# Fitting a helical minibinder to a mixed hydrophobic and acidic surface

How does a small protein cover a greasy patch that has charged groups at its edge? Burying hydrocarbon is favorable, but stripping water from a carboxylate is costly unless something takes its place. That was the problem posed by our target, a diguanylate cyclase and metal dependent phosphohydrolase from Bacillota. All structures and binding outcomes here were computed, with no measurements behind them.

The target sequence, possibly one domain of the protein: MLLVNLYNVAKCVLAHHEKYDGTGHPLGLKGKEIPVIARIINVADSYDVMTHDRVYKKAIKKDDAIRELKRCSGSQFDPDIVEHFIKHIK

The starting minibinder, 82 residues long: MPNYSDKEWVRIAIRLARNSRMAIRIGERMLREEKAKKHPDREFIREFERELRQLKEILRVYDENGPSPEIAKKMLAMLANI

Predicted complex (target, then binder):
């Protein structure tokens, strides 16, 4: 349900060393039923994870992170959110 | 709540605030675009404005208090209620 998804997004940010290995689950075919803010946070956090150094993983460059967001657009991420996000960070 | 060290909780608060600022900036742009349409989706606008207000309140808590284990836990609880 949508409330669970917002909680899960917050948990993913918290638990990046447990399940946050870049395998964020797609929001499913009912992605638009999920609050827009949760869809935005999902993209923003994925970008943050890719572009910041972590204990066990080096940051990738901005252009490589953008390519990955585009690759997952329509599957893991809402395409409209990815488009807006990329415009913002360019 | 997970049993993280204070240092881990501080990092979580910082990360939550950073993602929240980004989400607000993007969300406000999306709202402006929707409001400019010939036939804006008023239900979407109403609900999304509510979500953004709640996220801004989360950031206000962070900005007023700074990162700490207490603030990280409060921000998460607030996120869970959006």
């Amino acid at each position: 349900m949508l409330l669970v998804n917002l909680y899960n997004v917050a948990k993913c940010v918290l638990a990046h060393h447990e399940k946050y290995d870049g395998t964020g689950h797609p929001l499913g075919l009912k992605g638009k039923e999920i609050p827009v803010i949760a869809r935005i946070i999902n993209v923003a956090d994925s970008y943050d994870v890719m572009t910041h150094d972590r204990v066990y993983k080096k940051a990738i460059k901005k252009d490589d992170a953008i390519r990955e967001l585009k690759r997952c657009s329509g599957s893991q991420f809402d395409p409209d959110i990815v488009e807006h996000f990329i415009k913002h960070i360019k | 709540m997970p049993n993280y060290s204070d240092k881990e909780w501080v990092r979580i608060a910082i990360r939550l605030a950073r993602n929240s600022r980004m989400a607000i900036r993007i969300g406000e742009r999306m709202l402006r675009e929707e409001k400019a349409k010939k036939h804006p989706d008023r239900e979407f606008i109403r609900e999304f404005e509510r979500e953004l207000r709640q996220l801004k309140e989360i950031l206000r808590v962070y900005d007023e208090n700074g990162p700490s284990p207490e603030i990280a836990k409060k921000m998460l609880a607030m996120l869970a209620n959006i």

Each variant was made by substituting binder residues in the best design so far, which I'll call the template.

## 1. Ala23Asp/Phe44Tyr

Ala23, in the binder's first helix, rested on target Ile40, and Phe44, in the second, on target Val36. The Ala23Asp/Phe44Tyr variant was predicted to bind far worse. It could not be placed reliably on the target. A carboxylate forced against isoleucine was a plausible cause, although this pair alone could not assign blame.

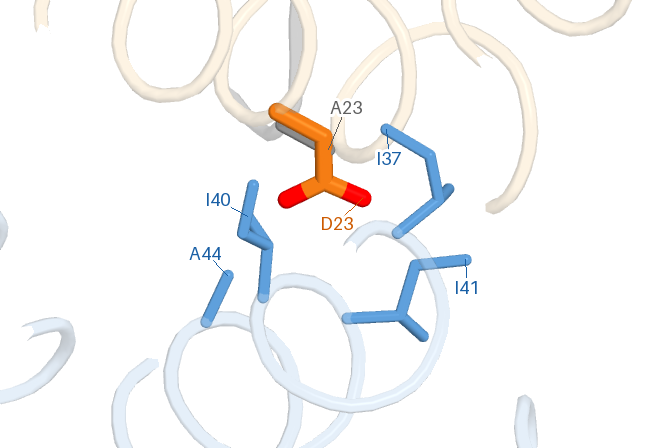
Ala23Asp, with the old side chain in gray, the new in orange, and target Ile37, Ile40, Ile41 and Ala44 in blue. In every panel, a dashed line is a polar contact in that particular model; a bond that most other predictions lack is treated as absent in the text.

## 2. Phe44Met/Glu51Gln

Along the second helix, Phe44 touched target Val36, while Glu51 lay against target Ile37 and hydrogen-bonded to its backbone. Honestly, the Phe44Met/Glu51Gln mutant looked like a wash in the predictions, and the template stayed.

Met44 made no lasting contact, but Gln51 touched target Pro35 and Ile37 and bonded to the backbone of Val36 and Ile37. Contacts with target Ile40, His52 and Ile89 were lost elsewhere, so gains and losses may have cancelled.

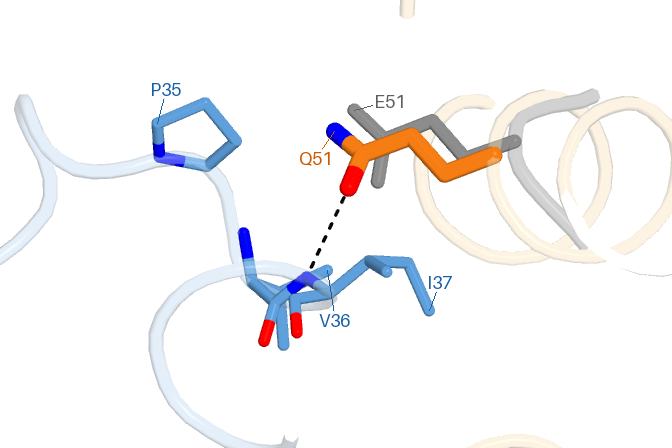
Glu51Gln beside target Pro35, Val36 and Ile37.

## 3. Phe44Pro

Next, the ring that lay on target Val36 was exchanged for proline. Phe44Pro was likely a setback for predicted binding, and was dropped. Pro44 had no steady partner, the binder shifted, and its Met22 left target Ile89. Proline lacks the amide hydrogen that helical hydrogen bonding uses, so it may have distorted the second helix.

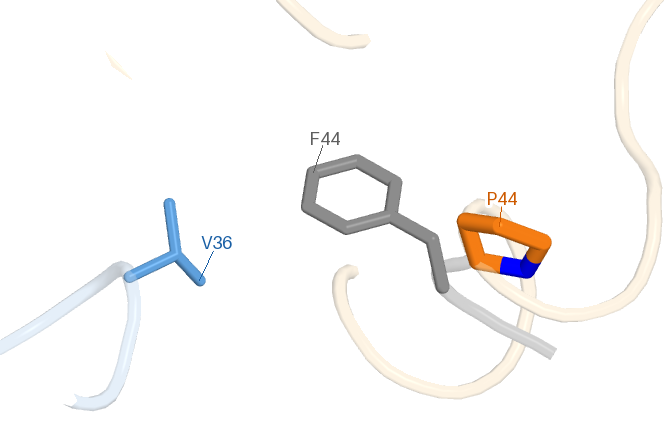
Phe44Pro beside target Val36.

## 4. Arg29Lys

Arg29, in the first helix, only grazed target His84. The Arg29Lys variant was predicted to associate about as readily as the template, which remained in place. Lys29 found no regular contact, and binder Met22 lost target Ile89. Presumably a swap that preserved the charge mattered little at so marginal a position.

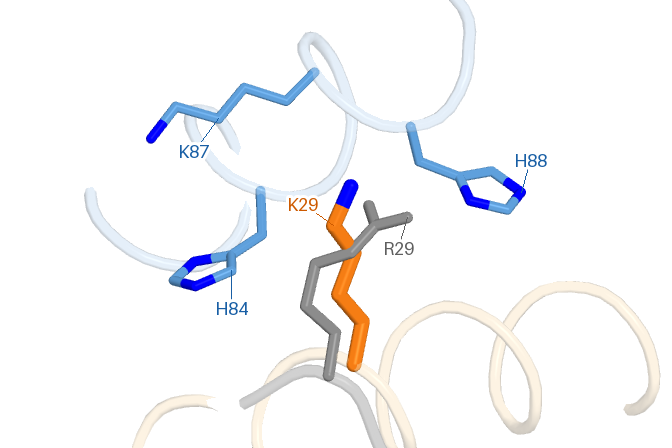
Arg29Lys near target His84, Lys87 and His88.

## 5. Glu51Trp

Glu51, the hydrogen-bond partner of the target's Ile37 backbone, became tryptophan. Had Glu51Trp been adopted, the target would have been held far more weakly, according to the prediction. No trustworthy complex emerged. Glutamate and glutamine both offer an oxygen to a backbone amide, whereas the indole had none and was probably too bulky as well.

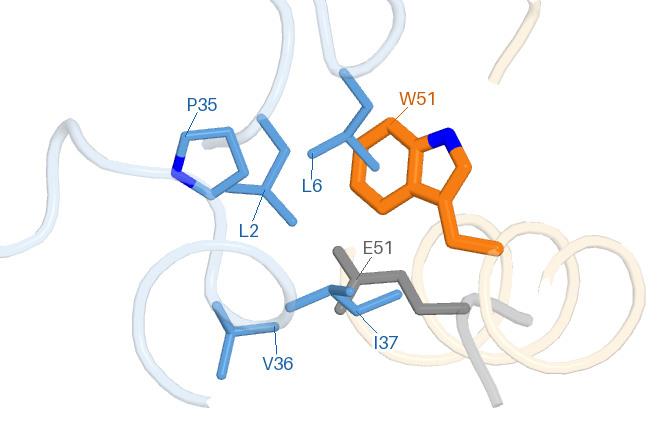
Glu51Trp with target Leu2, Leu6, Pro35, Val36 and Ile37.

## 6. Phe44Tyr

This substitution added a hydroxyl to the ring resting on target Val36. Computation placed Phe44Tyr above the template, and it became the new template.

Tyr44 only brushed Val36, while binder Leu55 gained target Ile41. Perhaps the more polar ring suited a partly exposed position and let the helix settle differently. The result also pointed to Asp23 as the trouble in the first variant.

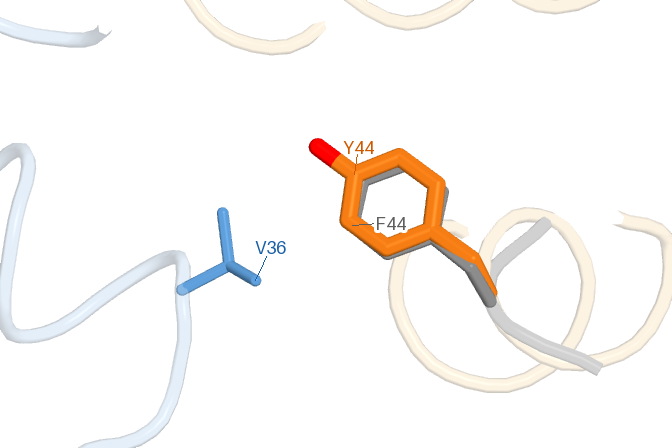
Phe44Tyr beside target Val36.

## 7. Leu76Tyr

In the third helix, Leu76 sat against target Ala10. The Leu76Tyr variant was predicted to bind about as well, and was not kept. Tyr76 retained Ala10 and reached target Leu14 too. There was apparently room for a ring here, but extra contact did not guarantee a benefit.

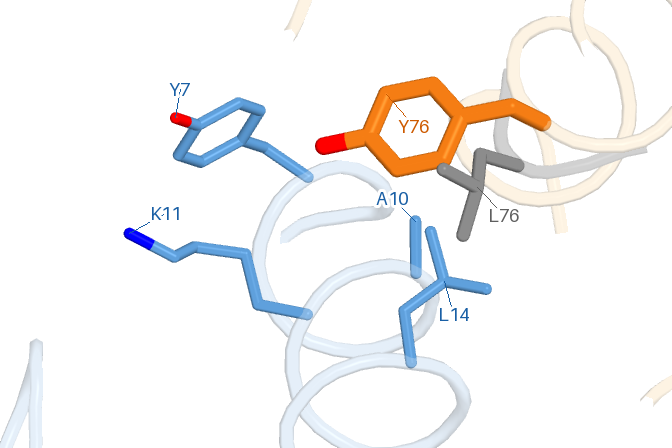
Leu76Tyr among target Tyr7, Ala10, Lys11 and Leu14.

## 8. Ile26Val

Ile26, in the first helix, nestled among target Ile40, Phe85 and His88. Frankly, the modelled Ile26Val mutant looked like a draw, so the template kept isoleucine. Val26 held the same partners and added target His84, while binder Leu79 gained target Leu6. Though one carbon smaller, the branched side chain seemed to fill the space adequately.

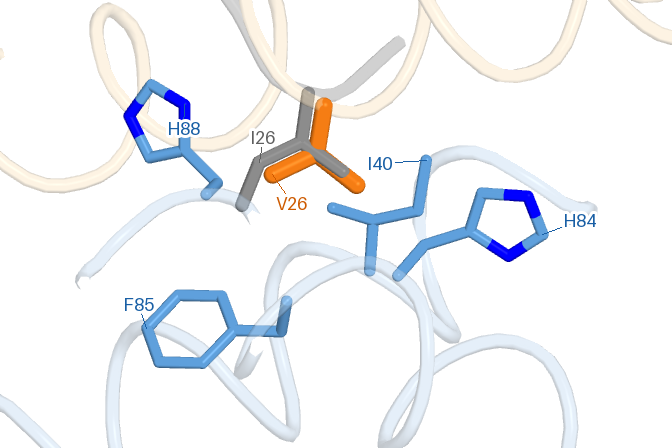
Ile26Val among target Ile40, His84, Phe85 and His88.

## 9. Arg29Lys

Lysine returned at position 29, now in the Tyr44 template, where the arginine skimmed target His88. Arg29Lys was likely a wash for predicted binding, and was left behind. Lys29 again had no stable partner, consistent with a peripheral role.

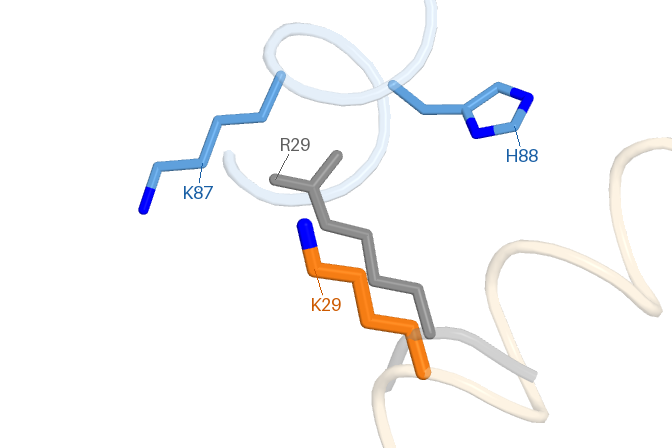
Arg29Lys near target Lys87 and His88.

## 10. Met30Tyr

Met30, in the first helix, lay among target Ile40, Ile81 and His84. The Met30Tyr variant was expected to associate far less readily than the template, and was discarded. Its position on the target was too uncertain to show contacts. Methionine can bend to fit an irregular hollow, and a rigid ring with a polar tip probably could not.

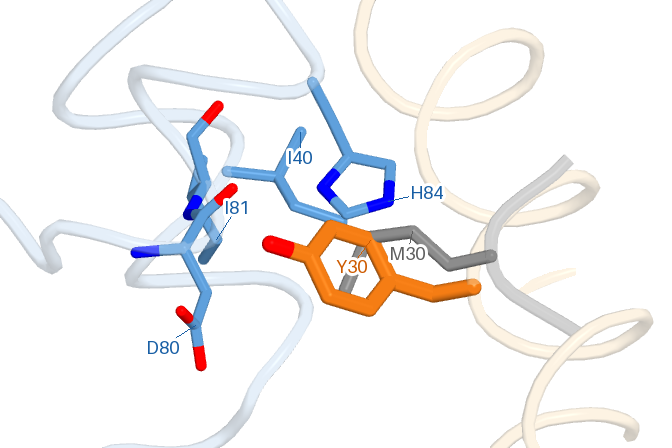
Met30Tyr among target Ile40, Asp80, Ile81 and His84.

## 11. Tyr4Phe/Tyr44His

Tyr4, in the binder's opening loop, lightly touched target Ala15, as Tyr44 did target Val36. With Tyr4Phe/Tyr44His, the target was predicted to be held more weakly, so both tyrosines stayed.

Neither new residue kept a dependable contact, and binder Leu55 lost target Ile41. That contact had arrived with Tyr44, which hinted at position 44, but the two substitutions were not separated.

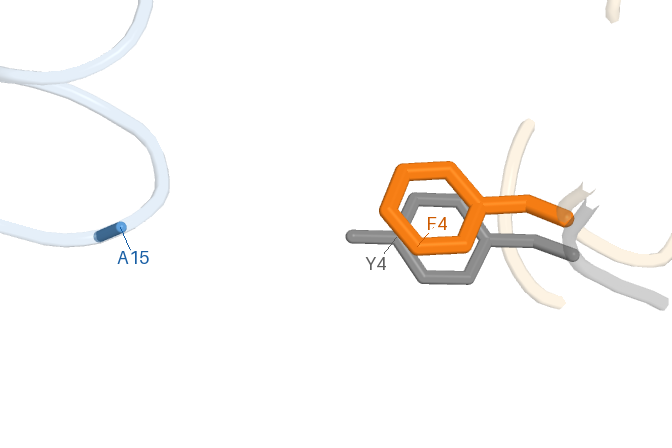
Tyr4Phe near target Ala15.

## 12. Ile26Ala

Here the isoleucine lying on target Ile40, Phe85 and His88 became alanine. The calculation put Ile26Ala far below the template, which stood. No credible bound arrangement was found. Since valine had been tolerated, the likely explanation was size: a lone methyl left too much of the hydrophobic hollow empty.

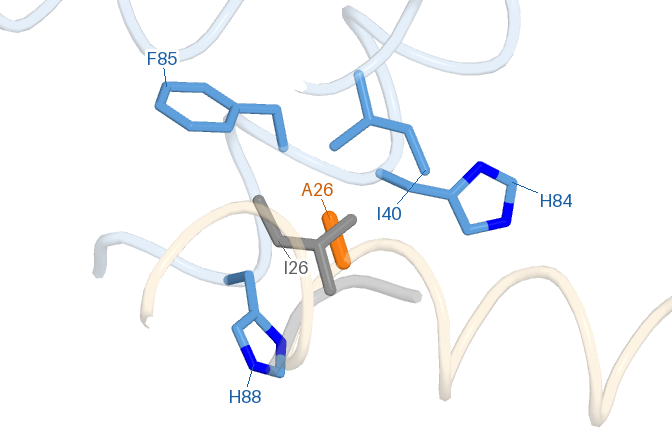
Ile26Ala among target Ile40, His84, Phe85 and His88.

## 13. Phe48Gln/Ile82Ala

Phe48, in the second helix, covered target Val36 and Ile40, and Ile82, at the binder's tail, touched target Leu6 and Ile37. The Phe48Gln/Ile82Ala variant was predicted to bind far worse, and was set aside.

Gln48 kept only Val36, and Ala82 only Leu6. Binder Met30 also lost target Ile40, although binder Met22 and Arg29 gained target His88 and His84, respectively. Uncovering the target's isoleucines was probably costly, but either substitution could have been responsible.

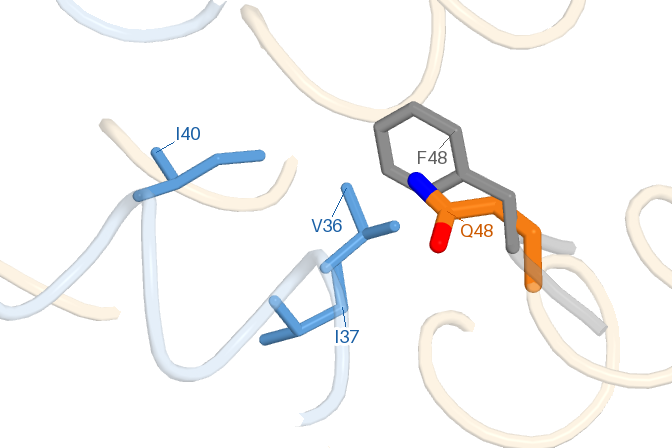
Phe48Gln beside target Val36, Ile37 and Ile40.

## 14. Ile12Glu

Ile12, early in the first helix, had no consistent contact with the target. Honestly, the Ile12Glu mutant looked like an improvement in the predictions, and it became the template.

Glu12 had no steady partner in this model either, though binder Asn19 gained target Ala44. The contacts did not really explain the result. Glutamate may simply have suited an exposed helical position better.

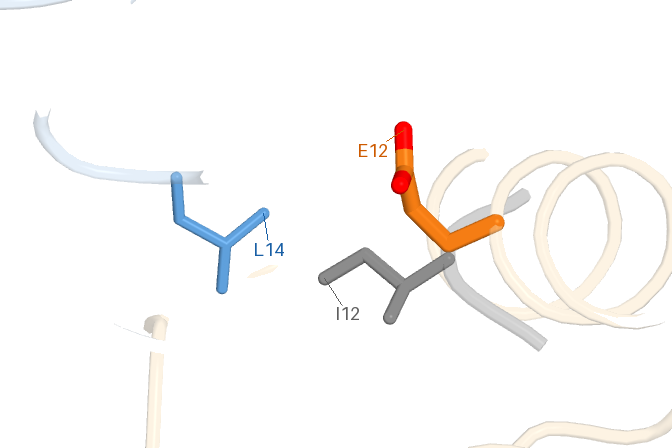
Ile12Glu near target Leu14.

## 15. Asn19Ile/Ile26Val

Asn19, in the first helix, touched target Ala44 and Asp45 and hydrogen-bonded to the latter, while Ile26 still met target Ile40, Phe85 and His88. Asn19Ile/Ile26Val was likely an improvement in predicted binding, and both substitutions entered the template.

Ile19 gave up the hydrogen bond but lay across target Ala44, Asp45 and Asp48, and Val26 again added His84. Binder Arg18 gained a hydrogen bond to target His52, and binder Met22 reached Ala44. Meanwhile, binder Ala23 and Leu52 lost target Ile40 and Ile37, respectively.

Broader packing may have outweighed a hydrogen bond that water could replace. Valine's earlier neutrality suggested a role for Ile19, but that was on another template, and Ile19 was never tried alone.

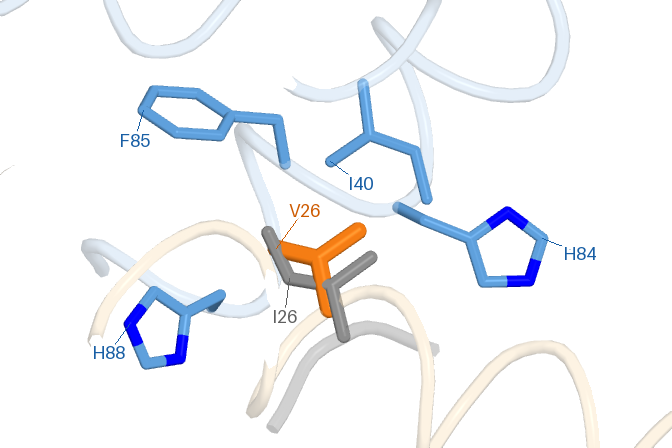
Ile26Val with target Ile40, His84, Phe85 and His88.

## 16. Arg15His/Arg25Ala

In the first helix, Arg15 touched target Leu3 and formed salt bridges with target Asp45 and Asp48, while Arg25 leaned on target His88. The Arg15His/Arg25Ala variant was computed to associate about as readily as the template, and was not adopted.

His15 hydrogen-bonded to both aspartates, and Ala25 still reached His88. Binder Arg18 gained packing against target Asp48, as did binder Met22 against target Tyr47. Together these may have offset the lost salt bridges.

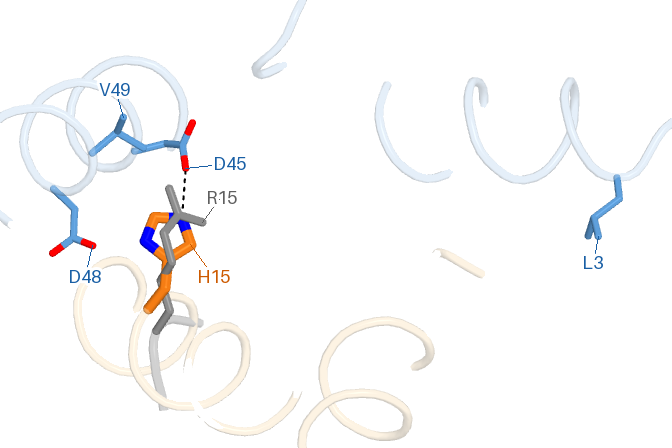
Arg15His with target Leu3, Asp45, Asp48 and Val49.

## 17. Arg15His

Arg15, the partner of target Leu3, Asp45 and Asp48, was then replaced on its own. With Arg15His, the target was expected to be held about equally tightly, so the template was unchanged. The same hydrogen bonds and neighboring contacts appeared. The aspartates thus seemed content with either donor, and the long side chain of binder Arg25 appeared to add little.

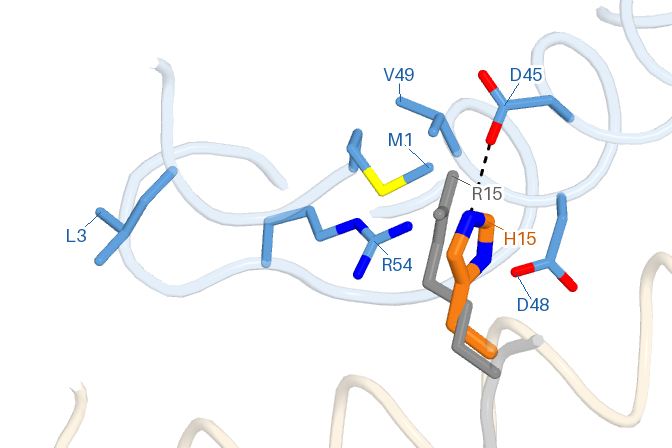
Arg15His with target Met1, Leu3, Asp45, Asp48, Val49 and Arg54.

## What the target asked of a binder

The best design was variant 15, carrying Ile12Glu/Asn19Ile/Ile26Val/Phe44Tyr. It was predicted to bind far better than the start, with a confidently modelled interface in which Glu12 now touched target Leu3 and Leu6.

Its sequence: MPNYSDKEWVREAIRLARISRMAIRVGERMLREEKAKKHPDREYIREFERELRQLKEILRVYDENGPSPEIAKKMLAMLANI

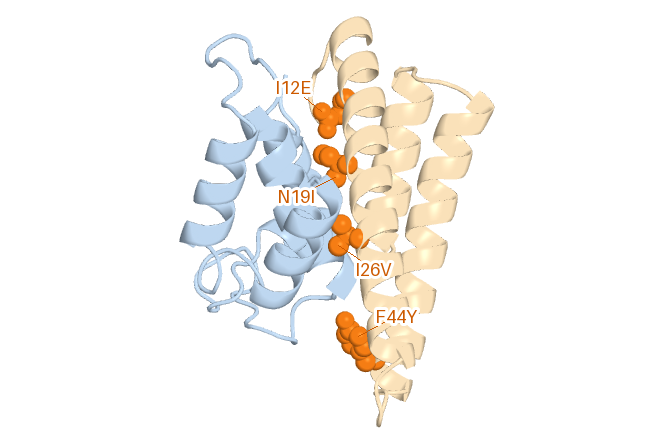
The final complex, with the target in pale blue, the binder in pale orange, and side chains that differ from the start as orange spheres.

The predictions favored a hydrophobic center, with binder Met22, Val26, Met30 and Phe48 covering the target's Val36, Ile40, Ala44, Ile81 and Phe85. Fit seemed to matter: position 26 accepted valine or isoleucine, and position 30 preferred flexible methionine to tyrosine. Nearby, the models favored tyrosine at 44, glutamate at 12, and isoleucine at 19 when paired with Val26.

At the polar margins, they favored arginine or histidine at binder position 15, facing target Asp45 and Asp48, with binder Arg18 also engaging Asp48. Position 51 appeared to need a slim hydrogen-bond partner for the target's Ile37 backbone, either glutamate or possibly glutamine.

They disfavored alanine at 26, large rings at 30 and 51, proline at 44, and probably aspartate at 23, along with the pairs Phe48Gln/Ile82Ala and Tyr4Phe/Tyr44His. Above all, the predictions favored keeping target Ile40 covered by nonpolar side chains of a fitting size and shape.